The target is a bacterial thioesterase domain-containing protein.

Target sequence: MPCIKPPLSPFGAFVGVTIDDYAEGKATCSIVLKDCHLNNGGRVHGGVLSSLADTAAGAAVRSVRPEHTFAATTDLSISFLRPPTGDKLTAVAEVFHAGKQLYRVEINIFSKNKLVAKSEATFMIVEAMIPPR

Starting nanobody, numbered sequentially along the chain: EVQLVESGGGVVQPGGSLRLSCAASGFTFRIYTMYWYRQAAGIERELIASIHGIGDHFYVDSVKGRFTISRDNSENTMYLQMNSLRAEDTGLYYCATHALRGGRAQMVWGQGTLVTVSS

Co-folded model of the target and the binder:
């Protein structure tokens, strides 16, 4: 049975995110940290964690959204709980509500087996009858 | 359909060890977070340990250092190694996961396996 991966967005690729797995409203994404991911103080930029969370949530939504729809992030909140200490971040995303128009996703981000950030995201599901030009 | 089947329960003396297994089917096991719960008589089920598909794990304080949760994604099986068992560990042990059903995440349970620590 083939393993189907969602397309990684150009921004996700630019940040260096890998979509490791997704199915059934769940996804795992990771990023290997490099110097370009650091802020001026030498700590992992919060935007890296946010980008990883949004990417993982989008993959989870894609695994369960109807084929004739698109999904767009309408809200993303993130709590930074601990400074990352490893050279890799892993995000685990789970859809916990899939309504007609809104999907809600919980995302946990880990470094060295420790929860470093927790996020929630909301996606709007848009029916793609005829895509805009 | 999601199915979870526990095994490995039994009677053991305090200080003893048991290894529980949870055989899973009907879903893509490798991506699901799996949970062990236990229920003592007259008490509500309580979470005791969890393990993410990526192998990260969590324990409640009462079992930390004594219990080890693990998984084998190639065998679709989760385990709970229970060491230094105490009388208060007696109870029915359940395997569980969250599955999206009817557009909402719902807990799915196994039938449970009985652990008795008698002194």
């Amino acid at each position: 049975m083939p393993c189907i991966k969602p397309p990684l967005s150009p921004f996700g690729a630019f940040v260096g995110v890998t979509i490791d797995d997704y199915a059934e409203g769940k996804a795992t994404c990771s990023i290997v940290l490099k110097d370009c991911h650091l802020n001026n103080g030498g700590r992992v930029h919060g935007g890296v964690l946010s980008s990883l969370a949004d990417t993982a949530a989008g993959a989870a939504v894609r695994s369960v959204r109807p084929e004739h729809t698109f999904a767009a992030t309408t809200d993303l909140s993130i709590s930074f709980l601990r400074p990352p200490t490893g050279d890799k971040l892993t995000a685990v995303a789970e859809v916990f509500h899939a309504g007609k128009q809104l999907y809600r996703v919980e995302i946990n981000i880990f470094s060295k087996n420790k929860l470093v950030a927790k996020s929630e995201a909301t996606f709007m599901i848009v029916e793609a009858m005829i895509p805009p030009r | 359909e999601v199915q979870l089947v526990e095994s490995g329960g039994g009677v053991v003396q305090p200080g003893g060890s048991l290894r529980l297994s949870c055989a899973a089917s009907g879903f893509t096991f490798r991506i699901y977070t799996m949970y062990w719960y236990r229920q003592a008589a007259g008490i509500e089920r309580e979470l005791i340990a969890s393990i993410h598909g990526i192998g990260d794990h969590f324990y409640v304080d009462s079992v930390k250092g004594r219990f080890t949760i693990s998984r084998d994604n190639s065998e679709n099986t989760m385990y709970l190694q229970m060491n230094s068992l105490r009388a208060e560990d007696t109870g029915l042990y359940y395997c569980a996961t969250h599955a999206l059903r009817g557009g909402r995440a719902q807990m799915v349970w196994g039938q449970g396996t009985l652990v008795t620590v008698s002194s």

All structures and changes in binding described here are computed predictions, not laboratory measurements.

## Mutant 1: G55L

Problem: Is G55L, in the binder's CDR2, likely to harm binding?

Solution: Yes, it is likely very harmful. G55 only grazes target N113, yet with leucine there the binder cannot be placed reliably. That faint contact explains little; the loop may need glycine's small size or backbone freedom. The starting nanobody remains the working design.

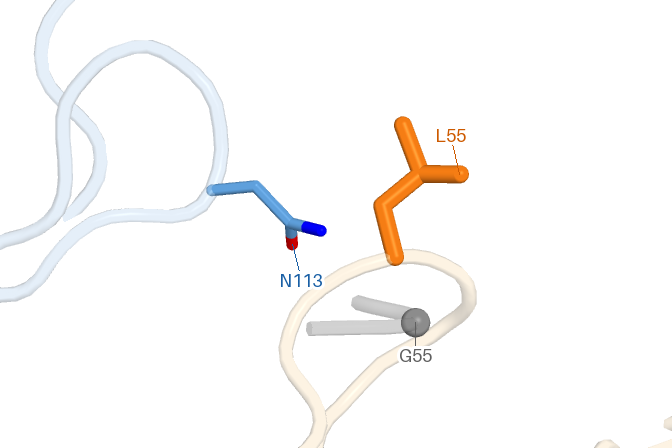
G55L overlaid on the working design's pose, with the old residue in gray, the new side chain in orange and target N113 in blue. Only one of the repeated predictions is pictured each time, with dashes for its possible hydrogen bonds; the text goes by what most predictions agree on, which may be fewer bonds.

## Mutant 2: F27E

Problem: Does the CDR1 mutant F27E retain, exceed or fall short of the working design's predicted binding?

Solution: It falls far short. Binder F27 hardly meets target E24, but the mutant has no dependable binding position. Phenylalanine here often supports a nanobody's CDR1 from within, so glutamate may unsettle the loop, besides bringing a negative charge near E24.

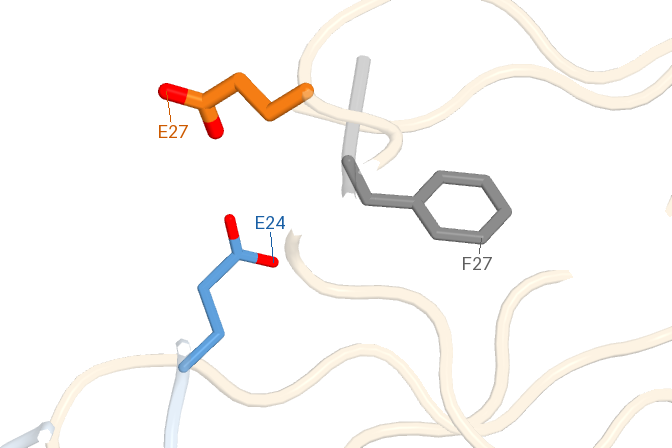
F27E overlaid on the working design's pose, beside target E24.

## Mutant 3: T28K+L100W

Problem: Hypothetically, would T28K+L100W make binding worse or better?

Solution: Much worse, by prediction. Binder T28 hydrogen-bonds to target E24, partly through backbone, while L100 in CDR3 rests against target V64 and V95. No credible complex emerges after the changes. Lysine may be too long to replace threonine's bonding, and tryptophan too bulky, but their effects cannot be separated.

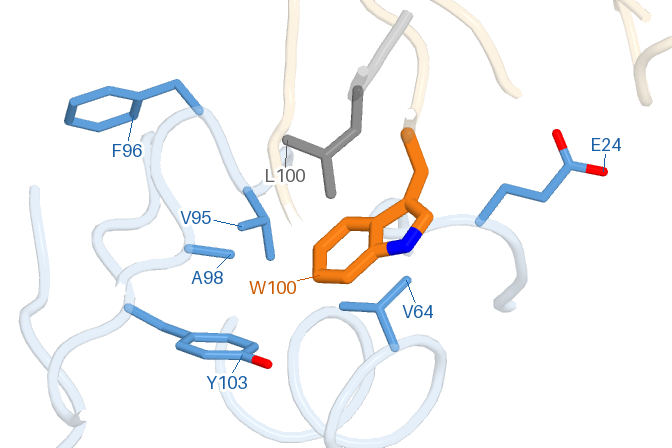
L100W with target E24, V64, V95, F96, A98 and Y103.

## Mutant 4: L100V

Problem: Is predicted binding better after L100V, or not?

Solution: It is not; it is far worse. Binder L100 reaches target V64 and V95, whereas valine leaves the binder's placement uncertain. Valine is also hydrophobic, but it is shorter and branches nearer the backbone, which suggests that this patch needs leucine's reach and shape.

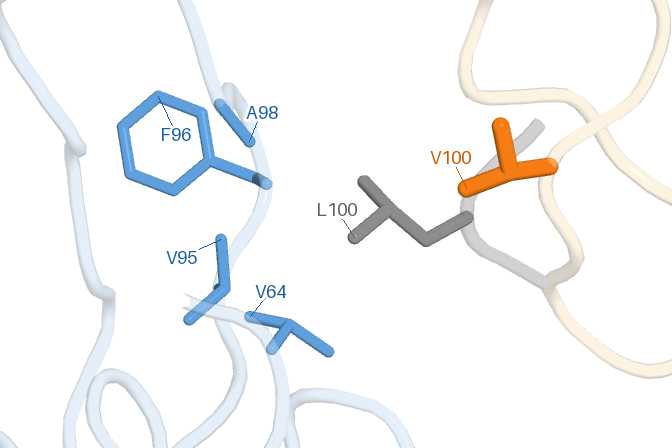
L100V overlaid on the working design's pose, near target V64, V95, F96 and A98.

## Mutant 5: R30N

Problem: Does R30N, in CDR1, hurt binding?

Solution: No, predicted binding is essentially unchanged. The salt bridge from binder R30 to target D21 becomes a hydrogen bond from N30, and binder I31 loses contact with target Y22. A neutral polar partner seems enough for D21. With nothing gained, the working design keeps R30.

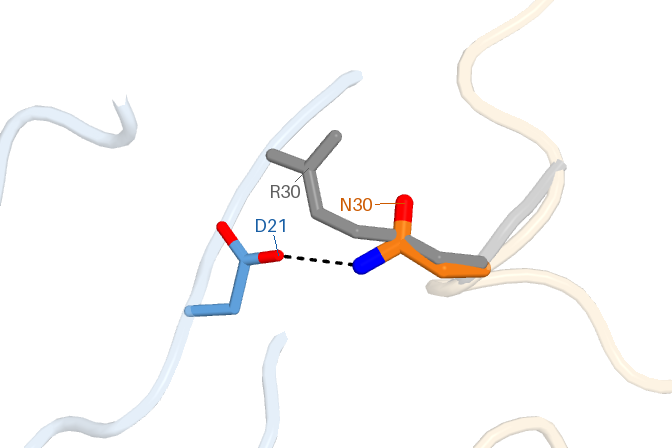
R30N beside target D21.

## Mutant 6: Y32R

Problem: Could you say whether the binder is expected to attach better after Y32R?

Solution: No, it is expected to attach far less well. Binder Y32, in CDR1, hydrogen-bonds to target E24 and lies against both E24 and K26. With arginine, no clear binding mode remains. Although arginine could pair with E24, it lacks the aromatic ring and may be repelled by K26.

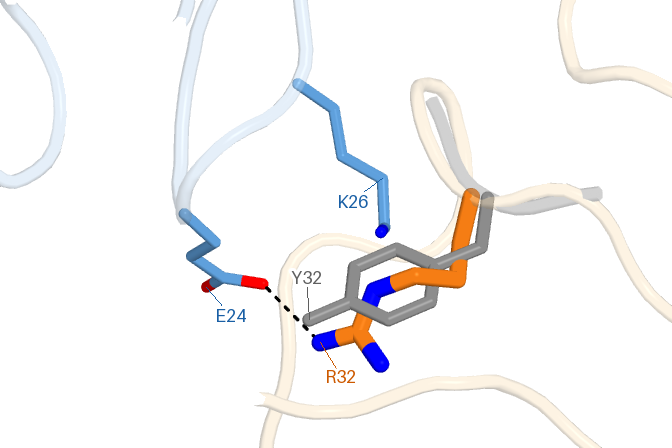
Y32R with target E24 and K26.

## Mutant 7: I31S

Problem: Is I31S likely to be harmful to binding?

Solution: Yes, likely severely so. Binder I31 nestles against target D21, Y22, K26 and A27, and the serine mutant cannot be positioned with confidence. Even charged residues offer carbon surfaces for packing, and a small polar side chain probably leaves them uncovered.

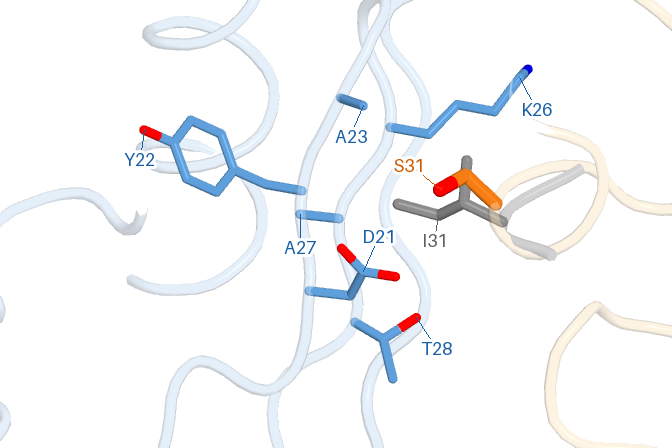
I31S overlaid on the working design's pose, among target D21, Y22, A23, K26, A27 and T28.

## Mutant 8: I31Q+Y32E

Problem: Does I31Q+Y32E match, exceed or fall short of the working design?

Solution: Its predicted binding falls far short. Binder I31 and Y32 together cover the target's turn from D21 to A27, and without them the modelled complex is unreliable. Flexible polar side chains probably pack poorly here, though neither change can be singled out.

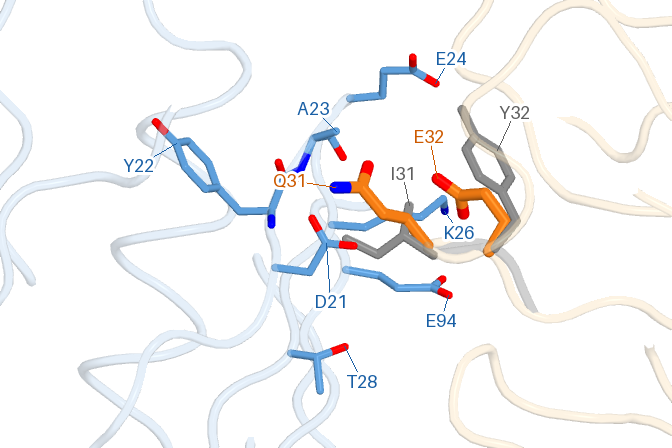
I31Q+Y32E overlaid on the working design's pose, with target residues including D21, Y22, E24 and K26.

## Mutant 9: H52I

Problem: Would H52I, in CDR2, make this nanobody a worse binder or a better one?

Solution: Much better, according to the prediction. Binder H52 contacts target F110, while I52 reaches both F110 and V92. Isoleucine plausibly suits these hydrophobic strand residues better than polar histidine does.

The neighbours adjust too. Binder F58 gains contact with target N113, while binder I31, I54 and D56 lose their packing against target Y22, V92 and F110, respectively. H52I enters the working design.

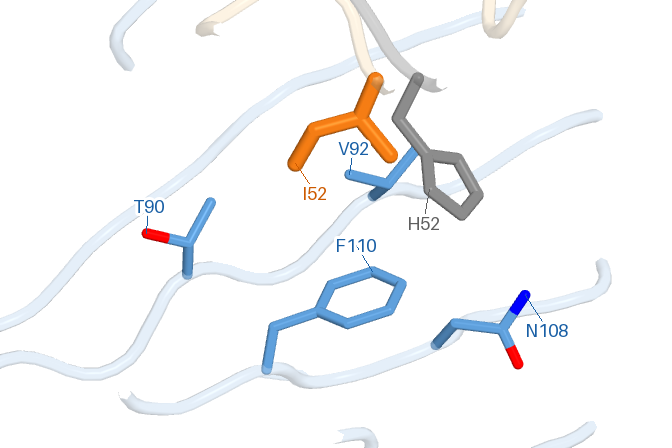
H52I with target T90, V92, N108 and F110.

## Mutant 10: Y32D+G103V

Problem: Does Y32D+G103V improve modelled binding, or not?

Solution: No, it makes it far worse. Binder Y32 engages target E24 and K26, and G103 in CDR3 makes a backbone-to-backbone hydrogen bond with target A98. The mutant finds no convincing fit. Aspartate may repel E24, and valine may strain the backbone pairing; either or both could be responsible.

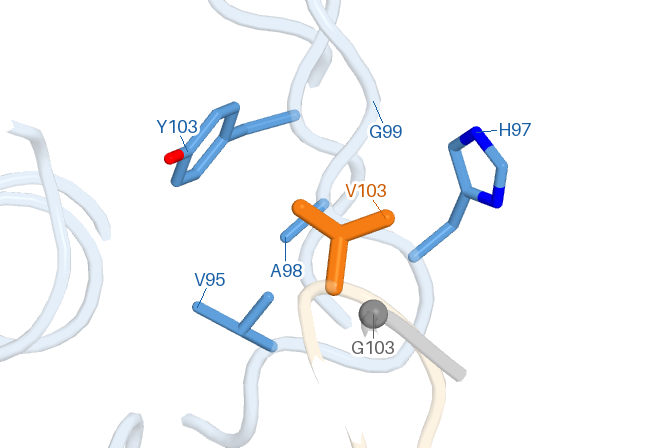
G103V overlaid on the working design's pose, near target V95, H97, A98, G99 and Y103.

## Mutant 11: H98K

Problem: Does H98K, in the binder's CDR3, hurt binding?

Solution: No, it is predicted to help. Histidine and lysine make the same backbone hydrogen bond to target K26, so the contacts do not explain the gain. Lysine's positive charge might complement nearby target E94, although no salt bridge is modelled. The working design now carries H52I+H98K.

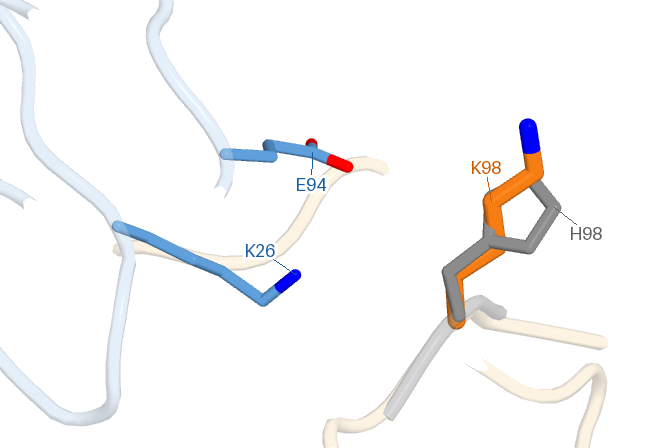
H98K with target K26 and E94.

## Mutant 12: L100W+G103I

Problem: Can you tell whether the binder attaches better after L100W+G103I?

Solution: It is predicted to attach far less well. Binder L100 sits against target V64 and V95, and G103 pairs with the backbone of target A98. With both enlarged, the binder has no trustworthy placement. Crowding along this target strand is plausible, but neither change is tested alone.

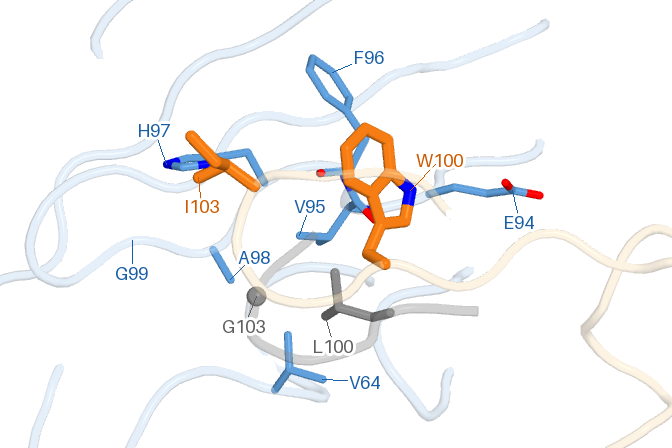
L100W+G103I overlaid on the working design's pose, with target V64 and E94 through G99.

## Mutant 13: Y32R+G103Y

Problem: Is Y32R+G103Y likely to damage binding?

Solution: Yes, the likely damage is large. The changes replace the ring lying against target E24 and K26 and the glycine bonded to target A98, and the resulting complex is too uncertain to interpret. Y32R alone is already very damaging in mutant 6, so this says little about G103Y.

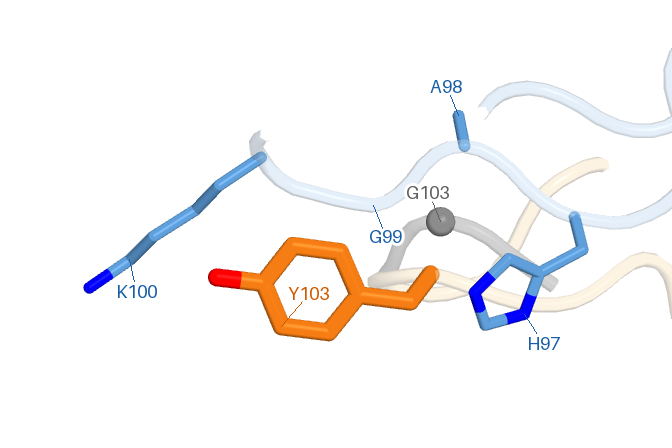
G103Y with target H97, A98, G99 and K100.

## Mutant 14: K98L

Problem: Does K98L retain, exceed or fall short of the working design's computed binding?

Solution: It falls short. Binder L98 keeps the backbone hydrogen bond to target K26, so again the contacts offer no explanation. Lysine outperforms both histidine and leucine, which is consistent with a benefit from positive charge. K98 stays.

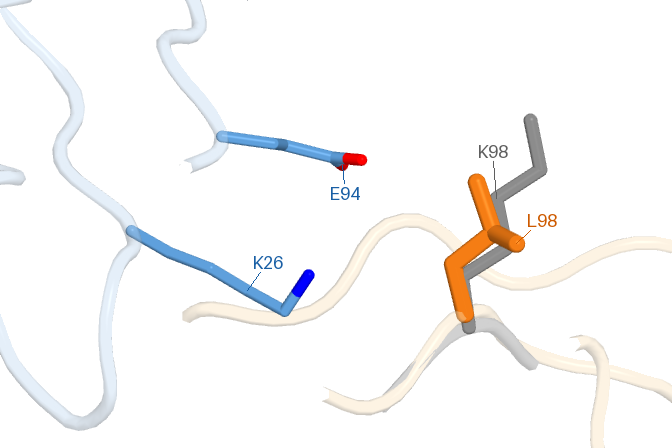
K98L with target K26 and E94.

## Mutant 15: T33V+D56A

Problem: Hypothetically, would T33V+D56A weaken binding or strengthen it?

Solution: Neither; the prediction is about the same. In this comparison, binder residue 33 only brushes target V92 and E94, as threonine or as valine. Binder D56 leans on target N113 and hydrogen-bonds to its backbone, whereas A56 merely skims K112 and N113. That bond appears dispensable, unless the changes offset each other. Neither is kept.

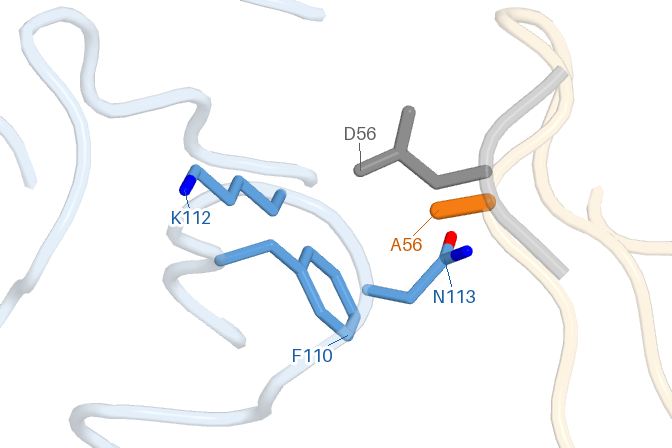
D56A with target F110, K112 and N113.

## Mutant 16: Y32E

Problem: Is binding expected to be better after Y32E, or not?

Solution: It is expected to be far worse. Binder Y32 supplies a hydrogen bond to target E24 and packing against E24 and K26, while glutamate yields no reliable arrangement. Any attraction to K26 apparently cannot make up for losing the ring and placing an acid beside E24.

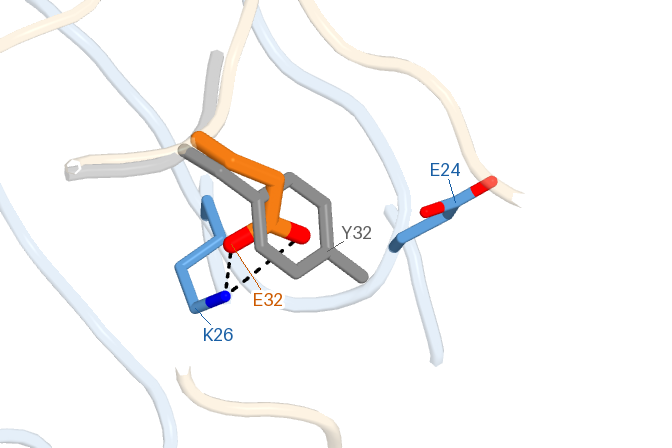
Y32E with target E24 and K26.

## Mutant 17: I54N+H57A

Problem: Does I54N+H57A, in CDR2, hurt binding?

Solution: No, it helps in the prediction. Binder I54 presses against target T90, which N54 scarcely reaches, and A57 keeps the backbone hydrogen bond that H57 makes to target N113. Elsewhere, binder L100 gains contact with target F96, and binder D56 loses its hydrogen bond to N113.

The binder may settle a little differently, but the local contacts do not account for the gain, and neither change can take sole credit. Both join the working design.

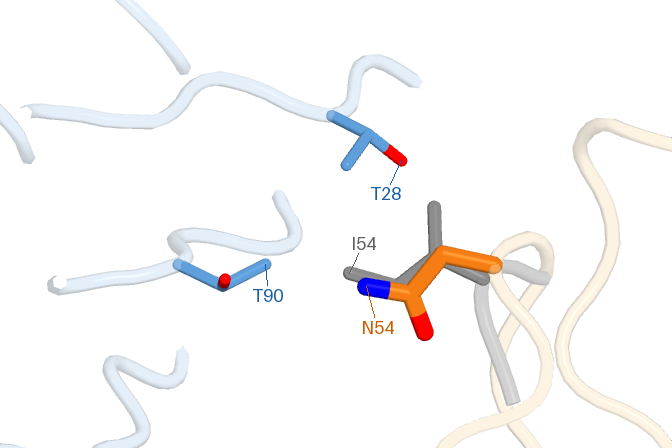
I54N with target T28 and T90.

## Mutant 18: Y32K

Problem: Could you say whether Y32K lets the binder attach better than before?

Solution: No, predicted attachment is far poorer. Binder Y32 fits against target E24 and K26, but with lysine no well-defined complex appears. Arginine, glutamate and lysine each fare badly as single changes, suggesting that neither charge can substitute for tyrosine's ring and hydroxyl. Y32 stays.

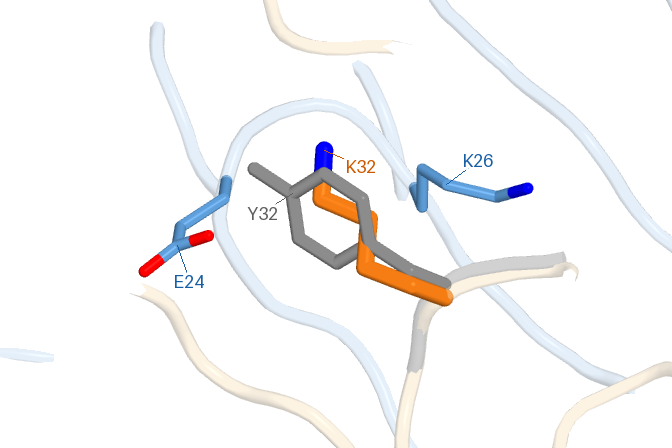
Y32K with target E24 and K26.

## What this target wants

The best design overall carries H52I+I54N+H57A+H98K. It is predicted to bind far better than the start, and its interface is modelled with confidence.

Final sequence: EVQLVESGGGVVQPGGSLRLSCAASGFTFRIYTMYWYRQAAGIERELIASIIGNGDAFYVDSVKGRFTISRDNSENTMYLQMNSLRAEDTGLYYCATKALRGGRAQMVWGQGTLVTVSS

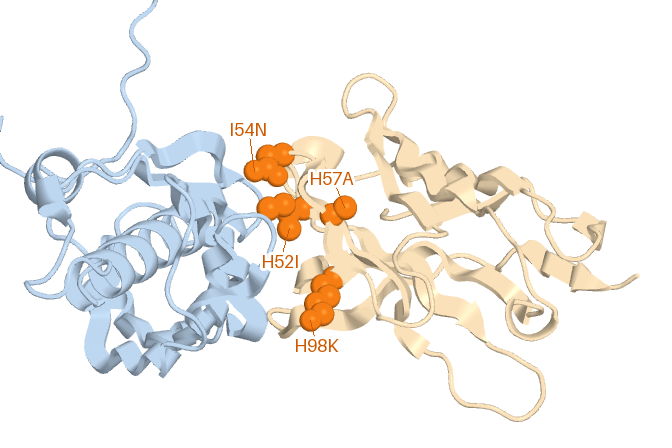
The whole final complex, with the target in pale blue, the binder in pale orange and side chains that differ from the start as orange spheres.

In CDR1, the predictions favor a close fit around the target's D21 to A27 turn. This means hydrophobic isoleucine at binder position 31, tyrosine at 32 and hydrogen bonding from binder T28 to target E24. Position 30 can meet target D21 with either arginine or asparagine. Binder T33 hydrogen-bonds to target E94 in the final model, but appears more tolerant.

In CDR2, they favor an aliphatic side chain at 52 against target V92 and F110, with binder F58 against target F110 and N113. Asparagine at 54 and alanine at 57 are favored as a pair. In CDR3, they favor lysine at 98, leucine at 100 against target V95 and F96, and backbone pairing of binder G103 and A105 with target A98 and F96, respectively.

The predictions argue against a charge at binder position 32, serine at 31 and valine at 100. They also disfavor F27E and G55L, even though those positions hardly touch the target. Bulkier residues at 100 and 103 deserve caution, though the evidence against them comes only from combined changes.